Scientist: The target is a peptidase from Thiodictyon, possibly just one domain of it: MTDHTPADTDCSRQEPYALQVLGEEMAPEFPHGCIVIVAPGDRRDPGSYVFAQVAGVRWFRKYVRDPQGAEYLIAEHPDYPPISLAGRDWDVLGVIVQRNIRRRIKHYP

The starting binder is a nanobody: QVQLVESGGGLVQAGGSLRLSCAASGRTSSIKAMGWFRQAPGKEREFVAAILRSGGRTYYADSVKGRFTISRDNAKNTVYLQMNSLKPEDTAVYYCAAEEQSYGSIVFNVGLAYWGQGTQVTVSS

How does it sit?

Colleague: Mostly on CDR3. Numbering sequentially along each chain, binder S102 and G104 make backbone hydrogen bonds with target R58, while I106, F108 and V110 do so with target L22, Q20 and A18. Binder F37 and F47 in the framework and Y59 in CDR2 rest against the target's Q20 to G23 stretch. All structures and outcomes here are computed, and only experiments could confirm them.

Scientist: Binder Y59 lies against target L22, G23 and H32. What does Y59I do?

Colleague: It is predicted to bind worse, with no reliable binding geometry. Isoleucine probably cannot cover that patch as a broad aromatic ring does.

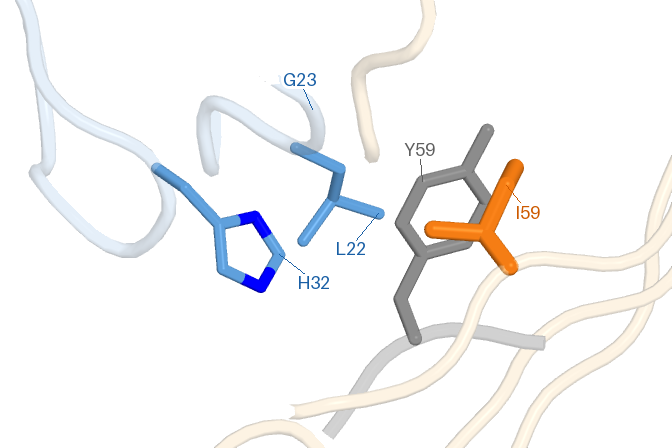
Y59I beside target L22, G23 and H32, with the old side chain gray, the new one orange and target residues blue. The close-ups each come from a single predicted structure, whose polar contacts are dashed; some don't hold up in repeat predictions, and the text doesn't count them.

Scientist: What about S105K, N109E, G111V and Y114A together? S105 contacts target W59, F60 and R61, N109 meets Y17 and L19, and the other two graze the target around A7.

Colleague: The predicted effect is strongly negative, and the complex is poorly defined. New charges beside hydrophobic target residues may be costly, but no substitution is isolated.

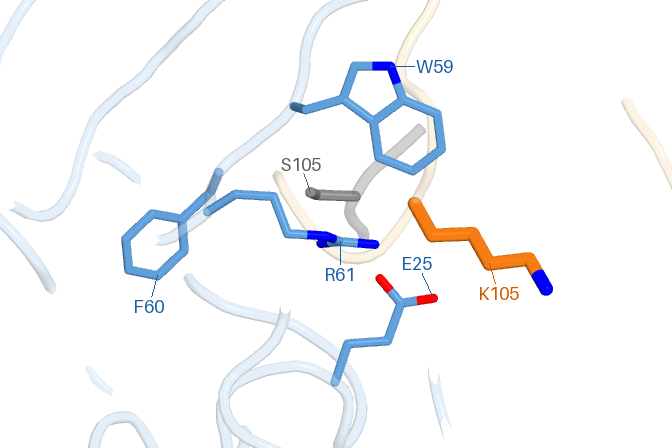
S105K with target E25, W59, F60 and R61.

Scientist: Another variant combines Y103T, V107G, F108M and N109D. The old residues touch target F51 and R58, F60, Q20, and Y17 and L19, respectively.

Colleague: Predicted binding is greatly reduced, with no dependable pose. Removing the valine side chain or charging position 109 could be responsible, though the blame cannot be assigned.

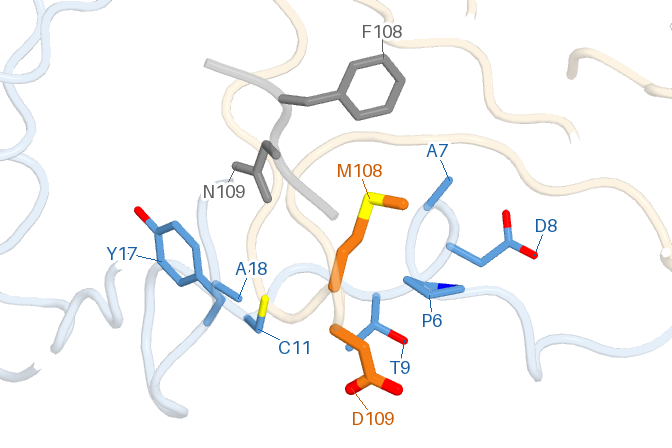
N109D and F108M, laid onto the earlier design's pose, with target residues including P6, Y17 and A18.

Scientist: And I106N with A113F? I106 rests on target L22, while A113 only brushes P6 and A7.

Colleague: This pair is predicted to bind far worse and has no clear placement. Asparagine may be too polar against the target's leucine, or phenylalanine too bulky.

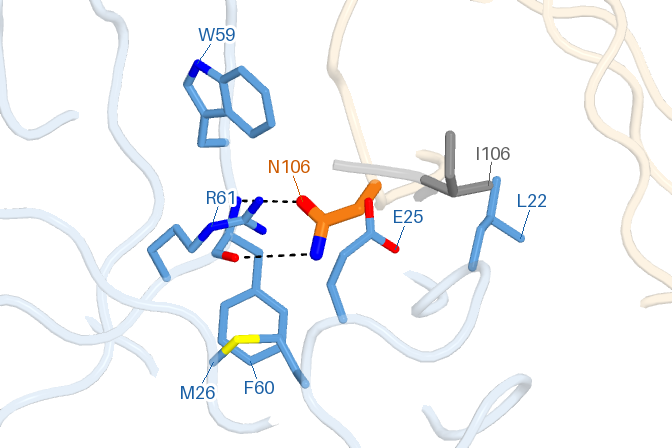
I106N near target L22, E25, W59 and F60.

Scientist: Take F108Y, V110I, G111Y and A113S. F108 and V110 pair with the target backbone at Q20 and A18, and the others lightly touch P6 and A7.

Colleague: The predicted effect is again strongly negative, leaving the pose uncertain. Every change enlarges a side chain, so crowding is plausible, but I cannot say where.

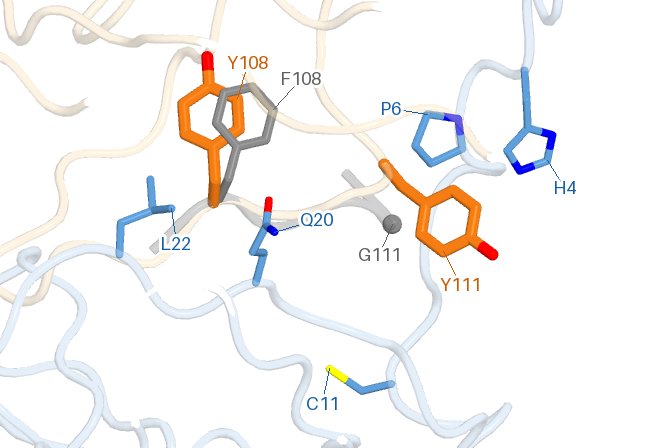
G111Y and F108Y with target residues including P6, C11, Q20 and L22.

Scientist: What about F108K alone, at that backbone bond to target Q20?

Colleague: Predicted binding falls sharply, and no convincing complex emerges. Lysine has the same backbone groups, so the ring probably matters, perhaps by filling a nonpolar space between the proteins.

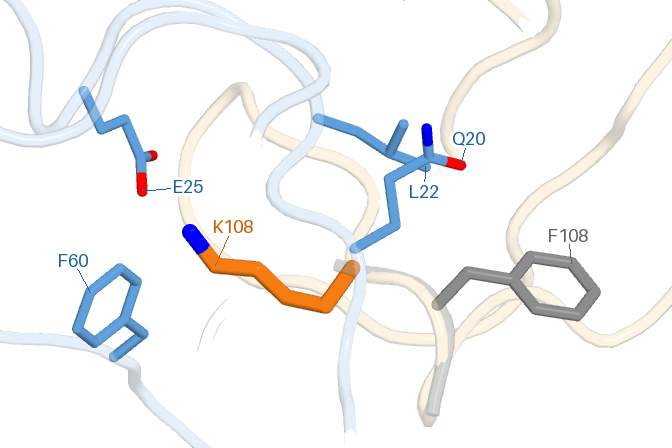
F108K among target Q20, L22, E25 and F60.

Scientist: Binder G104 pairs with the backbone of target R58. How does G104Y fare?

Colleague: It is predicted to bind much worse, without a settled pose. The loop may need glycine's small size or unusual backbone angles to lie against that strand.

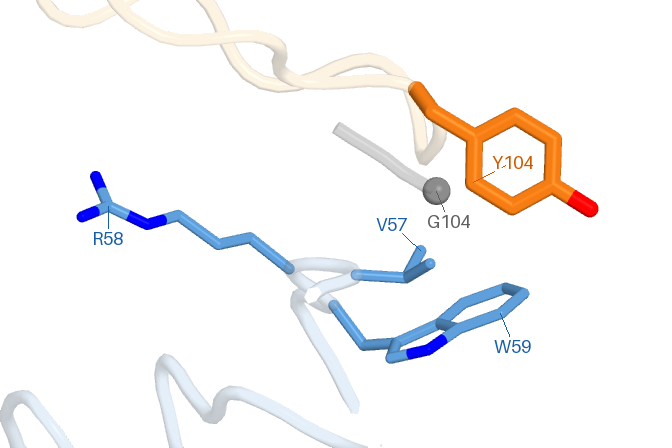
G104Y beside target V57, R58 and W59.

Scientist: V107 sits against target F60. What happens with V107L?

Colleague: The predicted effect is negative. Leucine reaches target L19, V21 and F51 as well as F60, but binder V110 loses its backbone bond to A18, and F37 loses contact with Q20. The longer side chain seems to push the loop out of position.

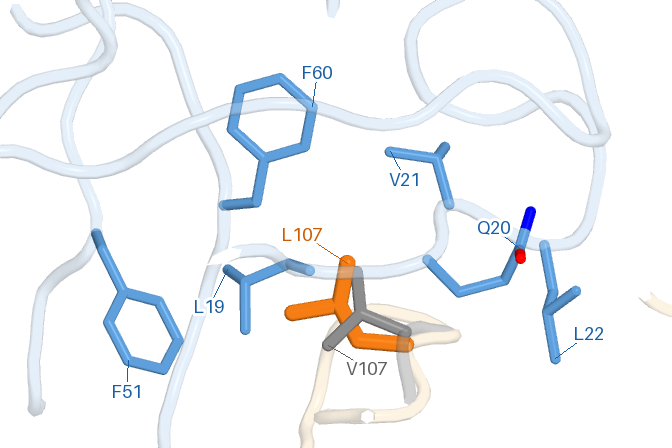
V107L among target L19, V21, F51 and F60.

Scientist: And G111L, where glycine just skims target P6, A7 and A18?

Colleague: Predicted binding is reduced. Leucine meets target Y17, but binder V110 no longer rests on A18. Added bulk here apparently displaces its neighbor.

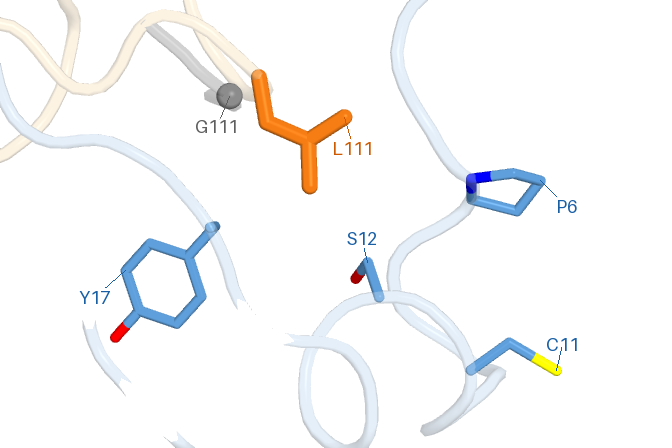
G111L near target P6, C11, S12 and Y17.

Scientist: Consider N109V with L112E. N109 lies on target Y17 and L19, and L112 has only glancing contacts, including R58.

Colleague: This variant is predicted to bind better and becomes the working design. V109 adds target F51 to those contacts, and E112 forms a salt bridge with R58, although binder Q101 loses its hydrogen bond to that arginine. Valine plausibly suits the hydrophobic patch and glutamate the positive charge, but their shares are unknown.

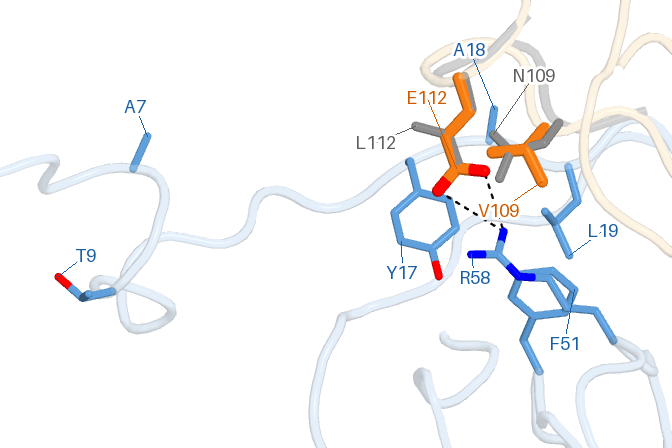
N109V and L112E with target residues including Y17, L19, F51 and R58.

Scientist: On that design, what about Q101V, Y103T, S105T and I106V? Q101 touches target R58, Y103 touches F51 and R58, S105 hydrogen-bonds to F60 and R61, and I106 rests on L22.

Colleague: Predicted binding is improved, and all four carry forward. V101 and V106 keep the old contacts, T105 keeps the hydrogen bonds and adds target E25, and T103 hardly touches the target. Binder V107 gains contact with V21. The new residues are all beta-branched, which may favor an extended backbone, though none can be credited individually.

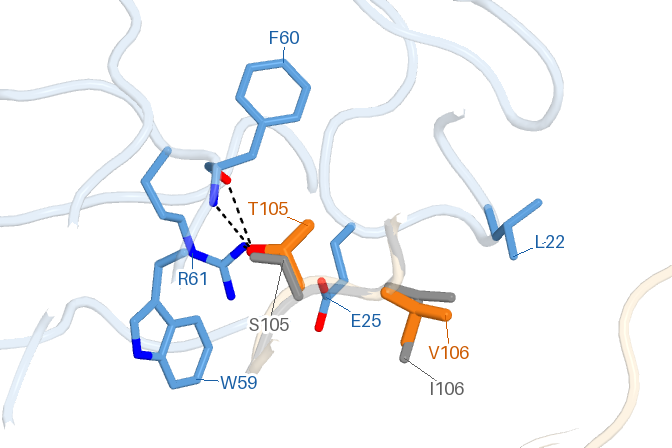
S105T and I106V with target L22, E25, W59, F60 and R61.

Scientist: S102 pairs with the backbone of target R58. What does S102K change?

Colleague: Predicted binding is essentially unchanged, so serine stays. Lysine keeps the backbone bond and touches target V57, while binder E112 loses a salt bridge with R13. The position seems to work mainly through its backbone.

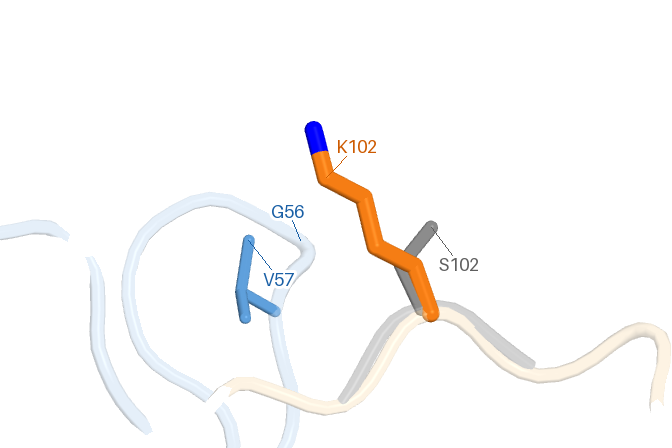
S102K beside target G56 and V57.

Scientist: How about E100T? Binder E100 has no consistent contact with the target.

Colleague: The predicted effect is positive, and T100 joins the working design. Threonine makes no lasting contact either, so the contacts do not explain the gain.

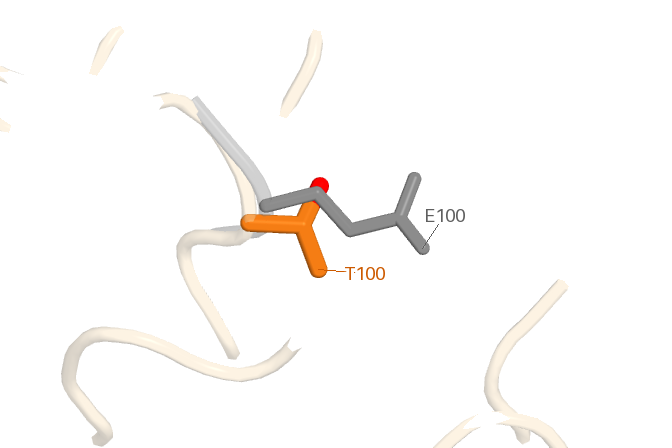
E100T, with no target residue close enough to be drawn.

Scientist: V107 now nestles against target Q20, V21 and F51. What about V107S?

Colleague: It is predicted to bind far worse. Serine contacts only target L19, and a new hydrogen bond from binder T105 to E25 does not compensate. With leucine also unfavorable, this site appears to need a hydrophobic side chain of about valine's size.

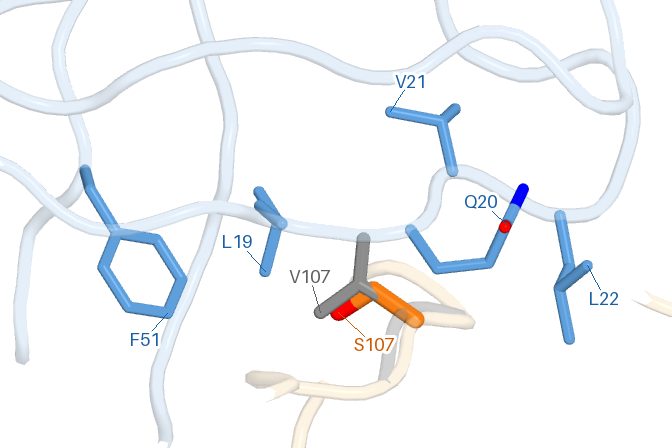
V107S among target L19, Q20, V21 and F51.

Scientist: In CDR1, A33 makes no regular target contact. What does A33L do?

Colleague: Predicted binding is improved, and the leucine is kept. It only grazes target L22, and elsewhere binder D62 gains a salt bridge with target R102. It may support the neighboring binder residues, but the contacts give no clear reason.

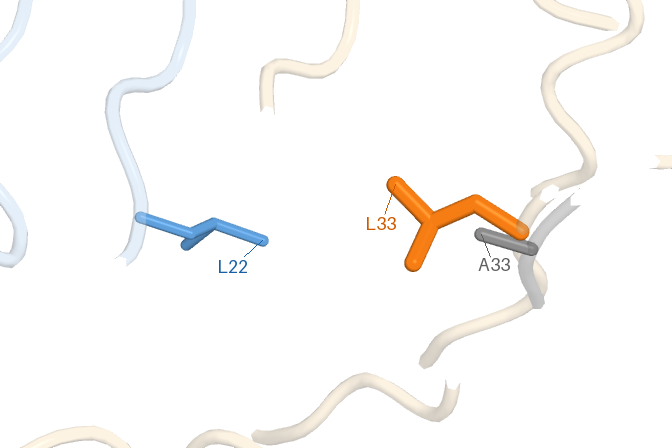
A33L near target L22.

Scientist: Now Y59H, G104K, T105S and E112V. Y59 covers target L22, G23 and H32, T105 bonds to F60 and R61, and G104 and E112 both engage R58.

Colleague: The predicted effect is strongly negative, with no trustworthy pose. The variant replaces the glycine and removes the salt-bridging glutamate, and either could contribute.

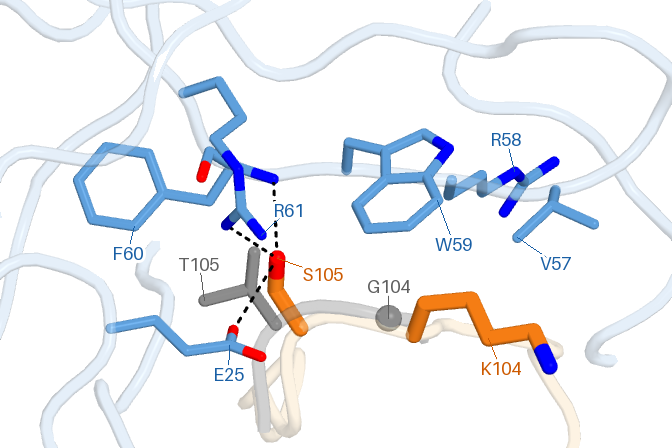
T105S and G104K with target residues including R58, W59, F60 and R61.

Scientist: And Y59P, S102T, G104D and V106G? Y59 and V106 lie on target L22, and the other two pair with R58.

Colleague: Predicted binding is greatly reduced, and the arrangement is unresolved. Losing G104 fits the earlier pattern, but stripping side chains away from target L22 could matter too.

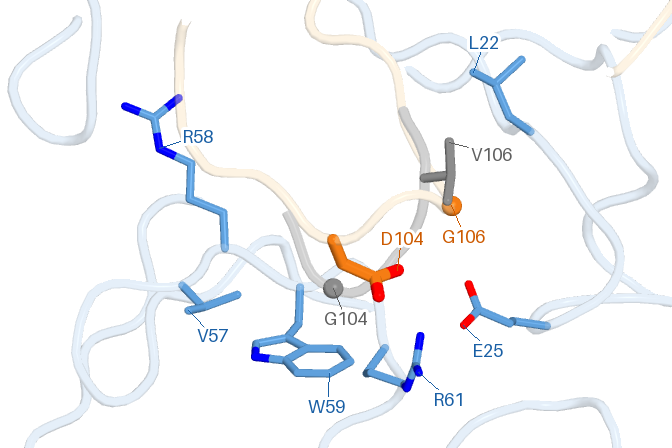
G104D and V106G with target residues including L22, R58 and W59.

Scientist: V110 rests on target A18 and bonds to its backbone. How does V110L compare?

Colleague: It is predicted to bind better and enters the working design. Leucine preserves both interactions and also reaches target Q20. There seems to be room here for extra length without disturbing the backbone pairing.

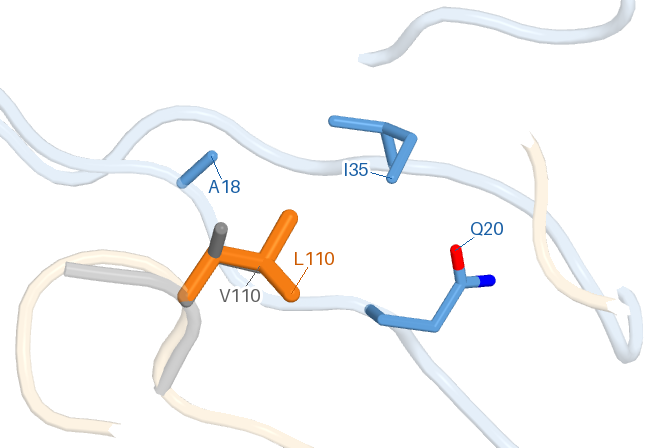
V110L with target A18, Q20 and I35.

Scientist: What about E99Q with S102K? E99 has no persistent target contact, and S102 still pairs with target R58.

Colleague: The predicted effect is about neutral, so neither is kept. Q99 stays out of steady contact, and K102 keeps the backbone bond and touches target V57. Binder T105 and V106 gain contacts with E25, apparently without net benefit.

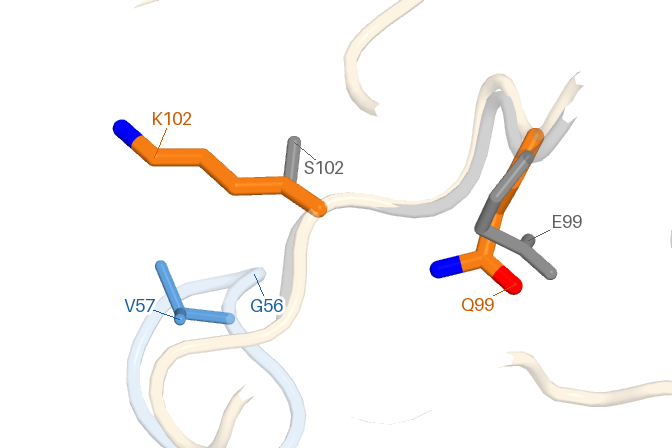
S102K and E99Q, with target G56 and V57.

Scientist: Which design is best overall?

Colleague: The one carrying A33L, E100T, Q101V, Y103T, S105T, I106V, N109V, V110L and L112E. It is predicted to bind far better than the start, with a well-defined modelled interface that also includes a salt bridge from binder E44 to target R103.

Its sequence is: QVQLVESGGGLVQAGGSLRLSCAASGRTSSIKLMGWFRQAPGKEREFVAAILRSGGRTYYADSVKGRFTISRDNAKNTVYLQMNSLKPEDTAVYYCAAETVSTGTVVFVLGEAYWGQGTQVTVSS

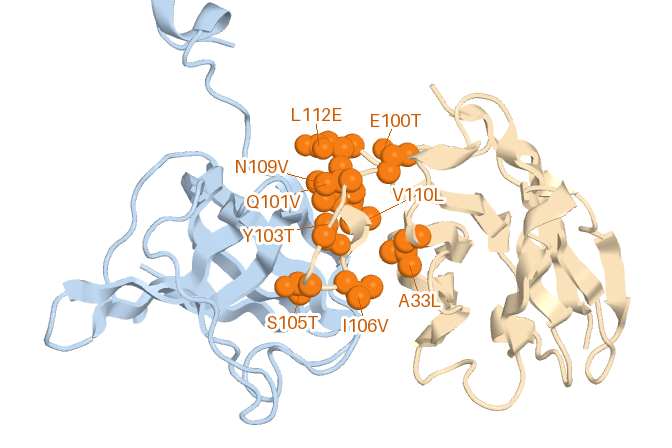
The final complex, with the target pale blue, the binder pale orange and side chains that differ from the start as orange spheres.

Scientist: So what does this target want from a binder?

Colleague: The predictions favor a CDR3 that pairs its backbone with target R58 through binder positions 102 and 104, and with L22, Q20 and A18 through 106, 108 and 110. Along that loop they favor fitted hydrophobic side chains: valine at 107, phenylalanine at 108 and leucine at 110, with tyrosine at 59 in CDR2. With less certainty, because they arrive in groups, they favor valines at 106 and 109, threonine at 105 to hydrogen-bond with target F60 and R61, and glutamate at 112 facing R58. Leucine at 33 and threonine at 100 are favored for less obvious reasons.

They argue against replacing the glycines at 104 and 111, putting lysine at 108, giving up the ring at 59, or making 107 either longer or small and polar. Extra contacts appear worthwhile only when the backbone pairing survives.